# Mutating an antibody Fv against a Brevundimonas DUF3297 protein

The target is a DUF3297 family protein from Brevundimonas: MSDTLPDRLSVDPSSPFHDGELLARGIGIRFKGEEKTNVEEYCISEGWVRLALGNRVDRKGKPLTVKLQGPVEAFIKAD

The starting Fv, with heavy (HC) and light (LC) chains each numbered sequentially: VH: EVKLVESGGGLVKPGGSLKLSCTASGITISEYPMSWVRQIPEKRLEWVASIYENGKTFYPDSVKGRFTISRDNVRNILYLQMSSLRSEDTALYYCARLQYPGYWGQGTLVTVSS VL: DIVMTQAAFSNPVTLGTSASISCRSTKSSYGFSNYGRLYWYLQKPGQSPQLLIYQTSNLASGVPDRFSSSGSGTDFTLRISRVEAEDVGVYYCAQELFGRTTFGGGTKLEIK

The predicted pose of the binder on its target:
Amino acid sequence: MSDTLPDRLSVDPSSPFHDGELLARGIGIRFKGEEKTNVEEYCISEGWVRLALGNRVDRKGKPLTVKLQGPVEAFIKAD
Amino acid sequence: EVKLVESGGGLVKPGGSLKLSCTASGITISEYPMSWVRQIPEKRLEWVASIYENGKTFYPDSVKGRFTISRDNVRNILYLQMSSLRSEDTALYYCARLQYPGYWGQGTLVTVSS
Amino acid sequence: DIVMTQAAFSNPVTLGTSASISCRSTKSSYGFSNYGRLYWYLQKPGQSPQLLIYQTSNLASGVPDRFSSSGSGTDFTLRISRVEAEDVGVYYCAQELFGRTTFGGGTKLEIK
């Protein structure tokens, strides 16, 4: 179990950056200072997020995303 | 036409082991997340295992350490190895592609009884 | 731990009228999306479940457009307009989060 947030994290279980135990603890994300609730993946060092486009999916049924560049902060909910 | 056909169910004593198979045709199971779901008759559905296309596996606490999902990508067969079986594991076990397009087999019955 | 809550029975409906079935999740993913990971399944009497809705609001192949679904966060609703006799069965919501899938307890749709 890790209390340190990784540089990169994805909700896609097939991603090498998926960490289900960490995700289940509740992760808050700010992008350019705004809290987000539609993040599929982030990378702090490279400064980007992938945001879900509503219920849109690709041809394999995975959420469509857009990648946006900017400062990323991630944090664990206090509880 | 996609078909998922489960087999390997039967009667087993508590503490015993059983391996279920799901033969798939019309879908290449290594390209998608695949799952096992069980159901006691007239009761709720319960997810028991998934294997993702990258080989990662996931289990609920109720079966973790006792059940192992695996696959044979050449023969296109999904497996569920069950060990340390308990009476609570008695159920109809479905092989499923839960996500779109959504495919379910007909289930294979596992009965755990003295 | 995620719990998906559904009422065990819908109000009985008259054929040709609308029905709504609610589903509530006990867990939010906070900054991460859980919107596109909600599913609805129908289990007709004596049959295996079948997928109705994926990614919260998309109809699965072959599902009539009188079915629809909406919701966000923790609250989700399946709607059936013009209920037909073939719609009888148990409706399950399910959420796939963090590699795990959790089914609701099922809601039985009954015809008056």

All structures and effects on binding are computed estimates, untested by experiment.

Round 1. LC F32M replaces a ring lying among target Leu9, Val11, Leu23, Ile27, Ile29, Val39, Glu40 and Tyr42, and LC F98L replaces one against target Leu23 and Ala24. From what the model says, the pair likely enhances binding, so this design becomes the incumbent, the best so far. LC Met32 occupies much the same hydrophobic pocket and forms backbone hydrogen bonds with target Ile27 and Val39, while LC Leu98 keeps both neighbors. Flexible methionine may help the backbone settle, but this round cannot separate the two mutations.

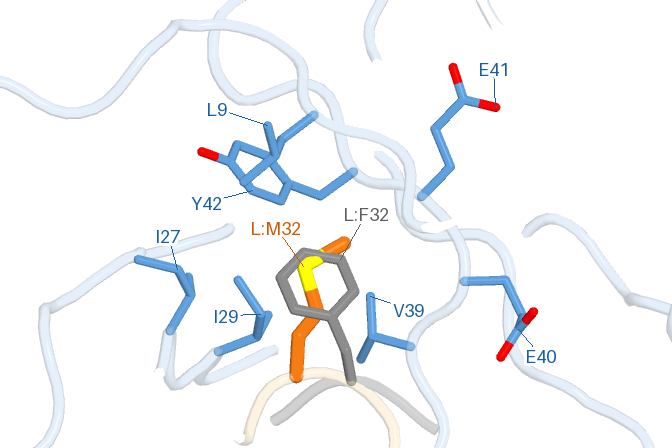
LC F32M, with the old side chain gray, the new one orange, and target residues including Leu9, Ile27, Val39 and Tyr42 blue. These views use one predicted model apiece and draw its polar contacts as dashes; only those that persist from model to model count as bonds in the text.

Round 2. LC M32K changes the pocket residue, and LC L98F restores the ring beside target Leu23 and Ala24. The result is predicted to be a far looser binder than the incumbent. LC Lys32 finds no stable contact, although LC Phe98 adds target Val11. The cost of burying a charge among hydrophobic side chains is probably the main problem.

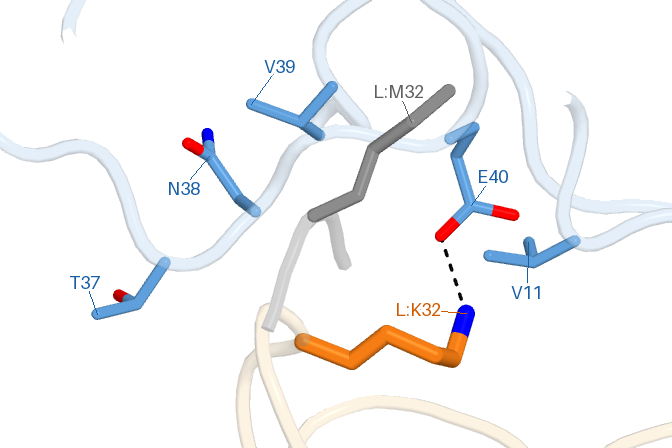
LC M32K near target Val11, Val39 and Glu40, with the old binder overlaid on the new pose.

Round 3. HC K56R changes a lysine that grazes target Pro13, Ser15 and His18, while LC G36V changes a glycine with no lasting target contact. With both in place, the target is predicted to be engaged better, and both are carried forward. HC Arg56 hydrogen-bonds to the backbone of target Pro13 and Ser15 and rests against His18; LC Val36 still makes no stable contact. Arginine's extra donors could help, as could valine stiffening its loop.

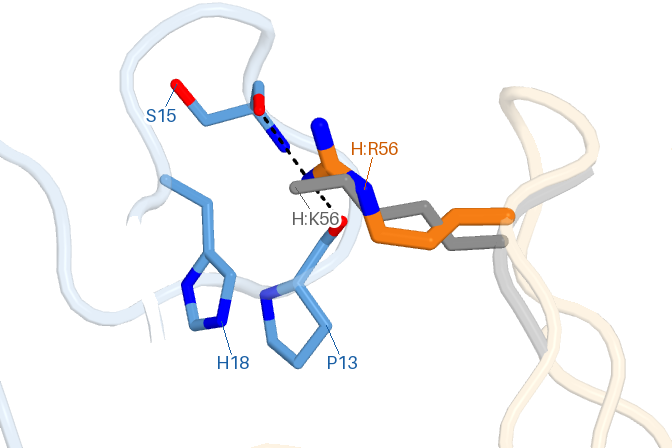
HC K56R with target Pro13, Ser15 and His18.

Round 4. LC Y54R alters a framework residue against target Val57, and LC G99L alters a glycine that skims target Pro13. The model suggests that they greatly diminish binding. Yet LC Arg54 gains a hydrogen bond to the backbone of target Asn55, and LC Leu99 reaches target Pro13 and His18. HC Phe58 and Arg56 lose contact with those same two residues, respectively, so the leucine may crowd the heavy chain.

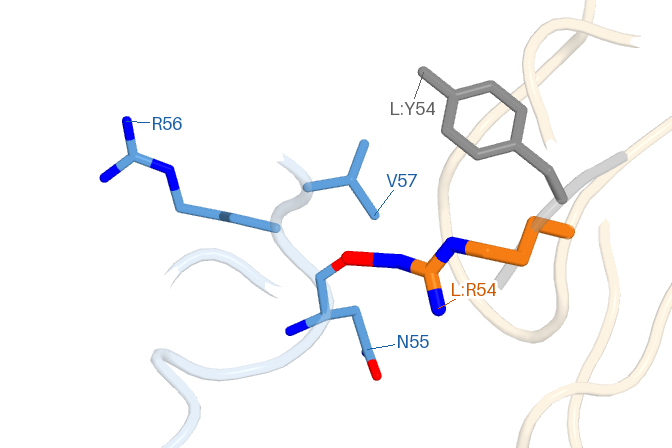
LC Y54R with target Asn55, Arg56 and Val57.

Round 5. LC M32I changes the pocket methionine, and LC S33A removes a hydroxyl bonded to target Glu40. This variant is expected to bind more loosely than the incumbent. LC Ile32 loses target Leu9, Glu41 and the backbone bond to Ile27. A shorter side chain, branched near the backbone, plausibly fits the pocket less well.

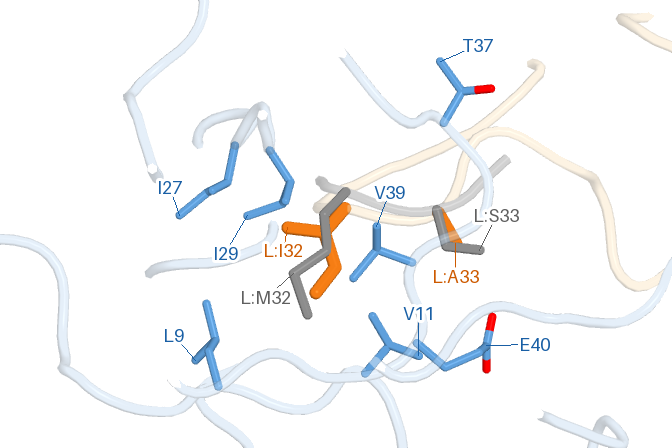
LC M32I and S33A with target Leu9, Ile27, Val39 and Glu40.

Round 6. HC Y52L replaces a ring resting on target Pro13 and Ser14. With leucine in place, modeled engagement is worse than the incumbent's. Both contacts survive, but nearby HC Arg56 loses its hold on target Ser15 and His18. A flat ring may suit proline better and help position neighboring side chains.

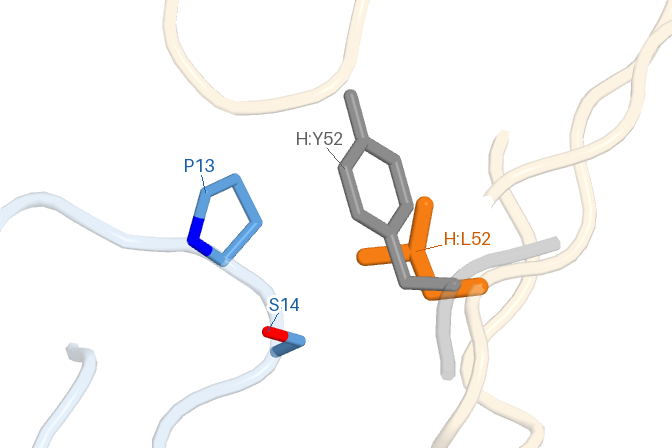
HC Y52L with target Pro13 and Ser14.

Round 7. HC Y52F removes the hydroxyl from that same ring, and LC G31N replaces a glycine lightly touching target Gly26, Ile27 and Lys77. By the model's account, binding likely stays about the same, and the incumbent stands. HC Phe52 keeps target Pro13 and Ser14, while LC Asn31 only brushes target Ile27. The tyrosine hydroxyl appears dispensable.

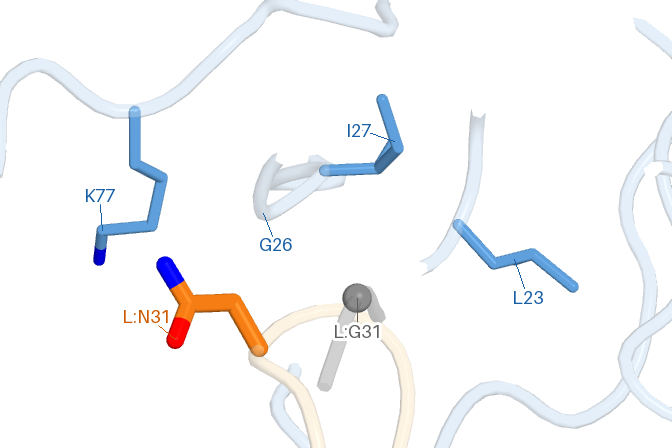
LC G31N with target Leu23, Gly26, Ile27 and Lys77.

Round 8. HC Y32F changes a residue just reaching target Lys60, and HC F58I changes one against target Pro13. The resulting binder is predicted to be about as tight as the incumbent, which stays. HC Phe32 has no persistent contact, and HC Ile58 still meets target Pro13. Nonpolar bulk may be enough at HC 58.

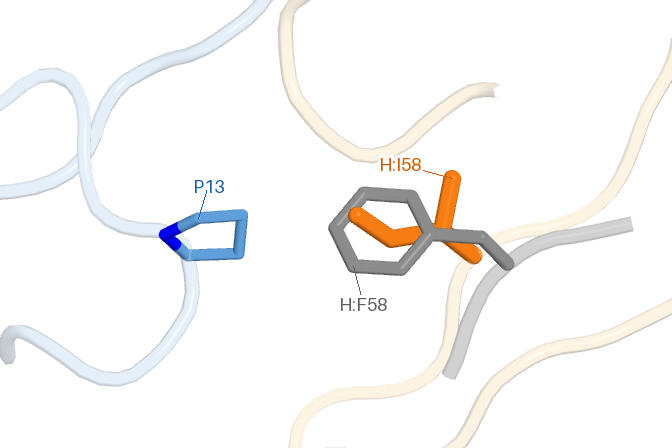
HC F58I with target Pro13.

Round 9. LC M32L replaces the methionine that fills the pocket and bonds to the backbone of target Ile27 and Val39. With this mutation, the target is engaged worse in the model. Leucine touches all the same residues but loses both backbone hydrogen bonds. As with isoleucine, branching may make it hard to fill the pocket and align the backbone at once.

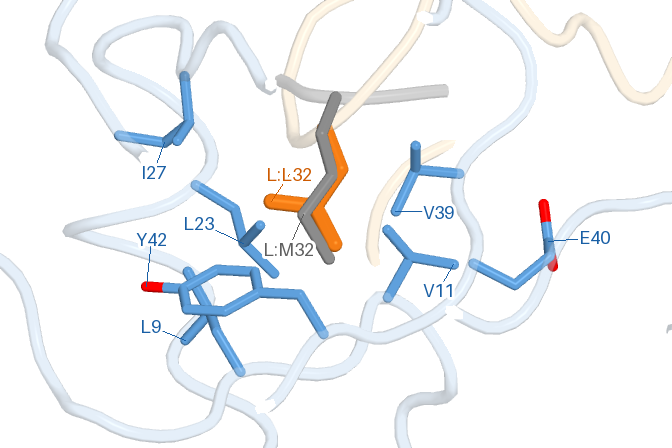
LC M32L with target Leu9, Val11, Ile27, Val39 and Tyr42.

Round 10. HC Y52S removes the ring from target Pro13 and Ser14, and LC G31V enlarges the glycine near target Gly26, Ile27 and Lys77. The model indicates that the pair likely diminishes binding. HC Ser52 loses target Pro13. LC Val31 gains target Leu23 and a backbone bond to Ile27, but LC Met32 loses both of its backbone bonds. Either the missing ring or the disturbed backbone pairing could be responsible.

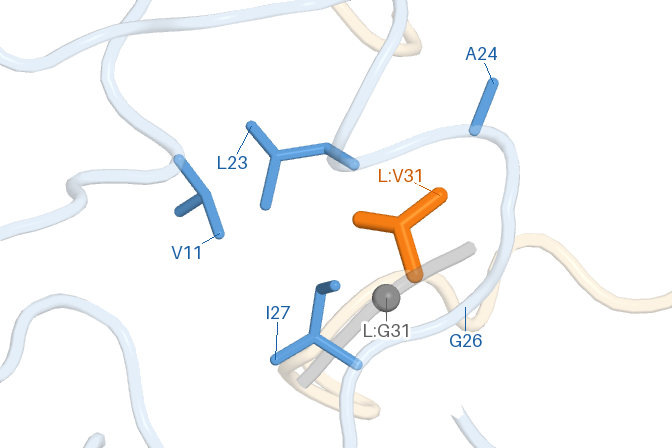
LC G31V with target Leu23, Gly26 and Ile27.

Round 11. LC S33A, now alone, removes the serine's hydrogen bond to target Glu40. The variant is computed to bind about as tightly as the incumbent and is not kept. LC Ala33 meets target Val11, and LC Tyr35 picks up a bond to target Glu40, perhaps compensating. This points to isoleucine as the likely liability in round 5.

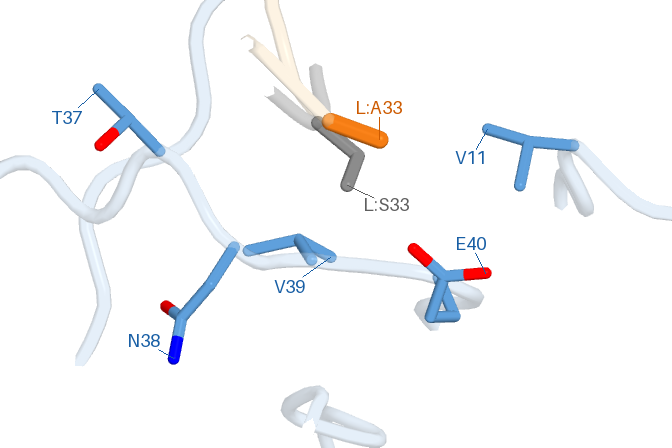
LC S33A with target Val11, Asn38 and Glu40.

Round 12. LC L98F, also alone, changes the leucine against target Leu23 and Ala24. With phenylalanine there, predicted engagement is worse than the incumbent's. The contacts are unchanged and do not explain why. The result does suggest that leucine contributed to the gain in round 1.

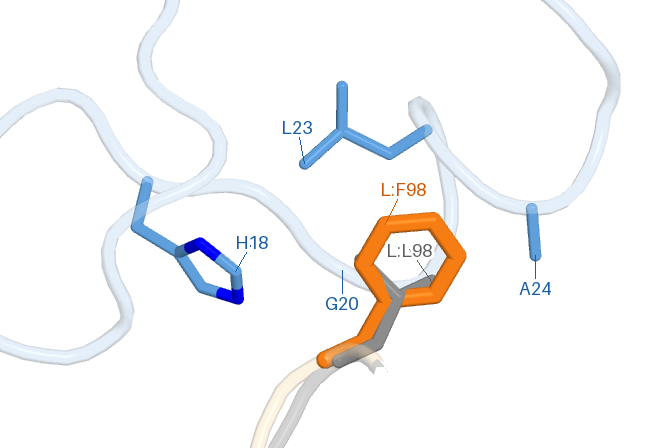
LC L98F with target His18, Gly20, Leu23 and Ala24.

Round 13. HC P33A replaces a proline with no stable target contact. According to the model, it likely enhances binding, and it joins the incumbent. Alanine makes no stable contact either, but HC Tyr100 now meets target Lys60 and Gly61, and LC Tyr54 also reaches that glycine, while some hydrogen bonds elsewhere disappear. The effect seems indirect, perhaps because removing proline lets the surrounding loops resettle.

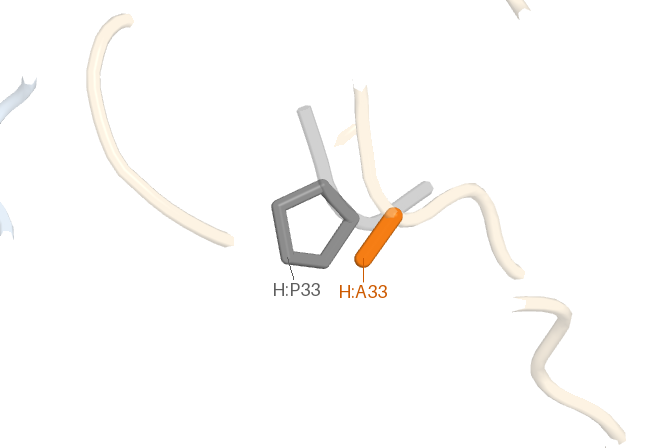
HC P33A, with no target residue close enough to be drawn.

Round 14. HC R56M replaces the arginine that bonds to target Pro13 and Ser15 and touches His18; LC Y54F trims the tyrosine against target Val57 and Gly61. Predicted binding is about as tight as before, so the incumbent remains. LC Phe54 keeps both contacts, whereas HC Met56 merely grazes target Pro13. Unless the two mutations offset each other, arginine's hydrogen bonds matter less than round 3 might suggest.

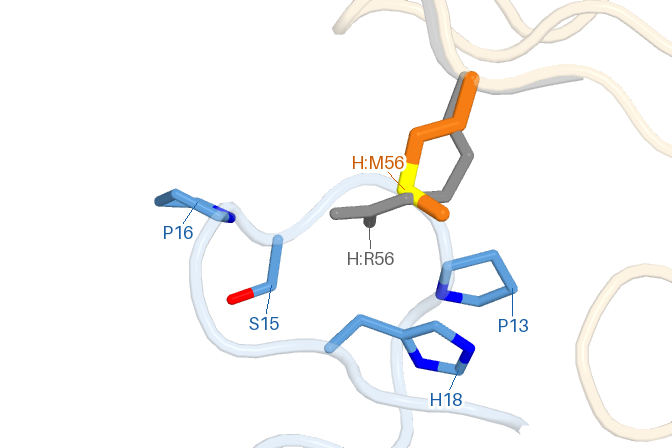
HC R56M with target Pro13, Ser15, Pro16 and His18.

Round 15. HC R56K changes that same arginine, and LC N34K changes a residue that touches target Thr37 and pairs with its backbone. With both lysines in place, the target is expected to be engaged worse than by the incumbent. HC Lys56 keeps only the bond to target Ser15, while LC Lys34 preserves its contacts. Since the methionine variant held level without arginine's bonds, their loss is an incomplete explanation, and the new charge at LC 34 may contribute.

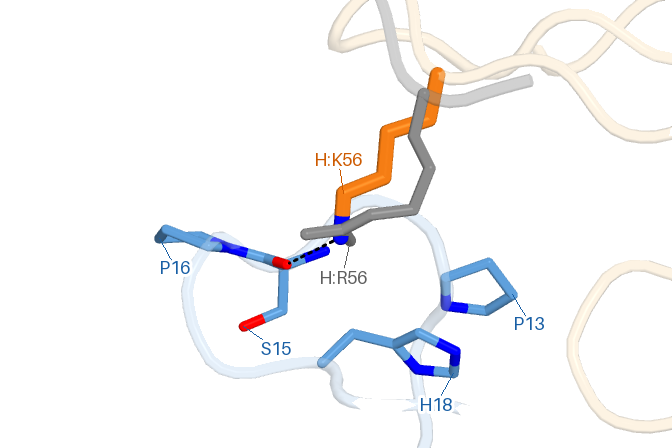
HC R56K with target Pro13, Ser15, Pro16 and His18.

The best design is the incumbent from round 13, which carries HC P33A and K56R with LC F32M, G36V and F98L. Its interface is modeled with confidence, and it is predicted to bind far better than the starting Fv.

Its sequence: VH: EVKLVESGGGLVKPGGSLKLSCTASGITISEYAMSWVRQIPEKRLEWVASIYENGRTFYPDSVKGRFTISRDNVRNILYLQMSSLRSEDTALYYCARLQYPGYWGQGTLVTVSS VL: DIVMTQAAFSNPVTLGTSASISCRSTKSSYGMSNYVRLYWYLQKPGQSPQLLIYQTSNLASGVPDRFSSSGSGTDFTLRISRVEAEDVGVYYCAQELLGRTTFGGGTKLEIK

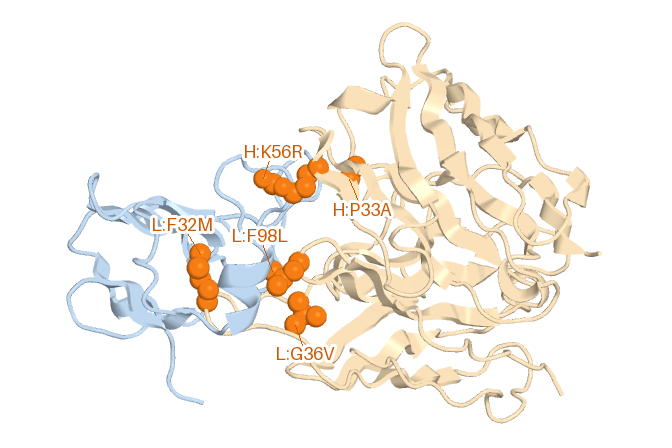
The final complex, with the target pale blue, the binder pale orange, and side chains that differ from the start as orange spheres.

The predictions favor a binder that fills the target's hydrophobic pocket from LC 32 while pairing with the backbone of target Ile27 and Val39. Methionine suits this better than leucine and apparently isoleucine. They also favor leucine over phenylalanine at LC 98, against target Leu23 and Ala24, an aromatic ring at HC 52, against target Pro13, and alanine over proline at HC 33. HC Arg56 and LC Val36 are supported as a pair, though the arginine may be replaceable. LC Tyr35 against the target loop around Asn55, and salt bridges from HC Glu53 to target Lys62 and LC Arg37 to target Glu40, also feature in the modeled interface but are never varied.

LC 33 appears to tolerate alanine, HC 58 isoleucine and LC 54 phenylalanine. The predictions disfavor charge or aliphatic branching at LC 32, loss of the ring at HC 52, lysines together at HC 56 and LC 34, and, strongly, LC Arg54 combined with LC Leu99, despite the contacts that pair adds.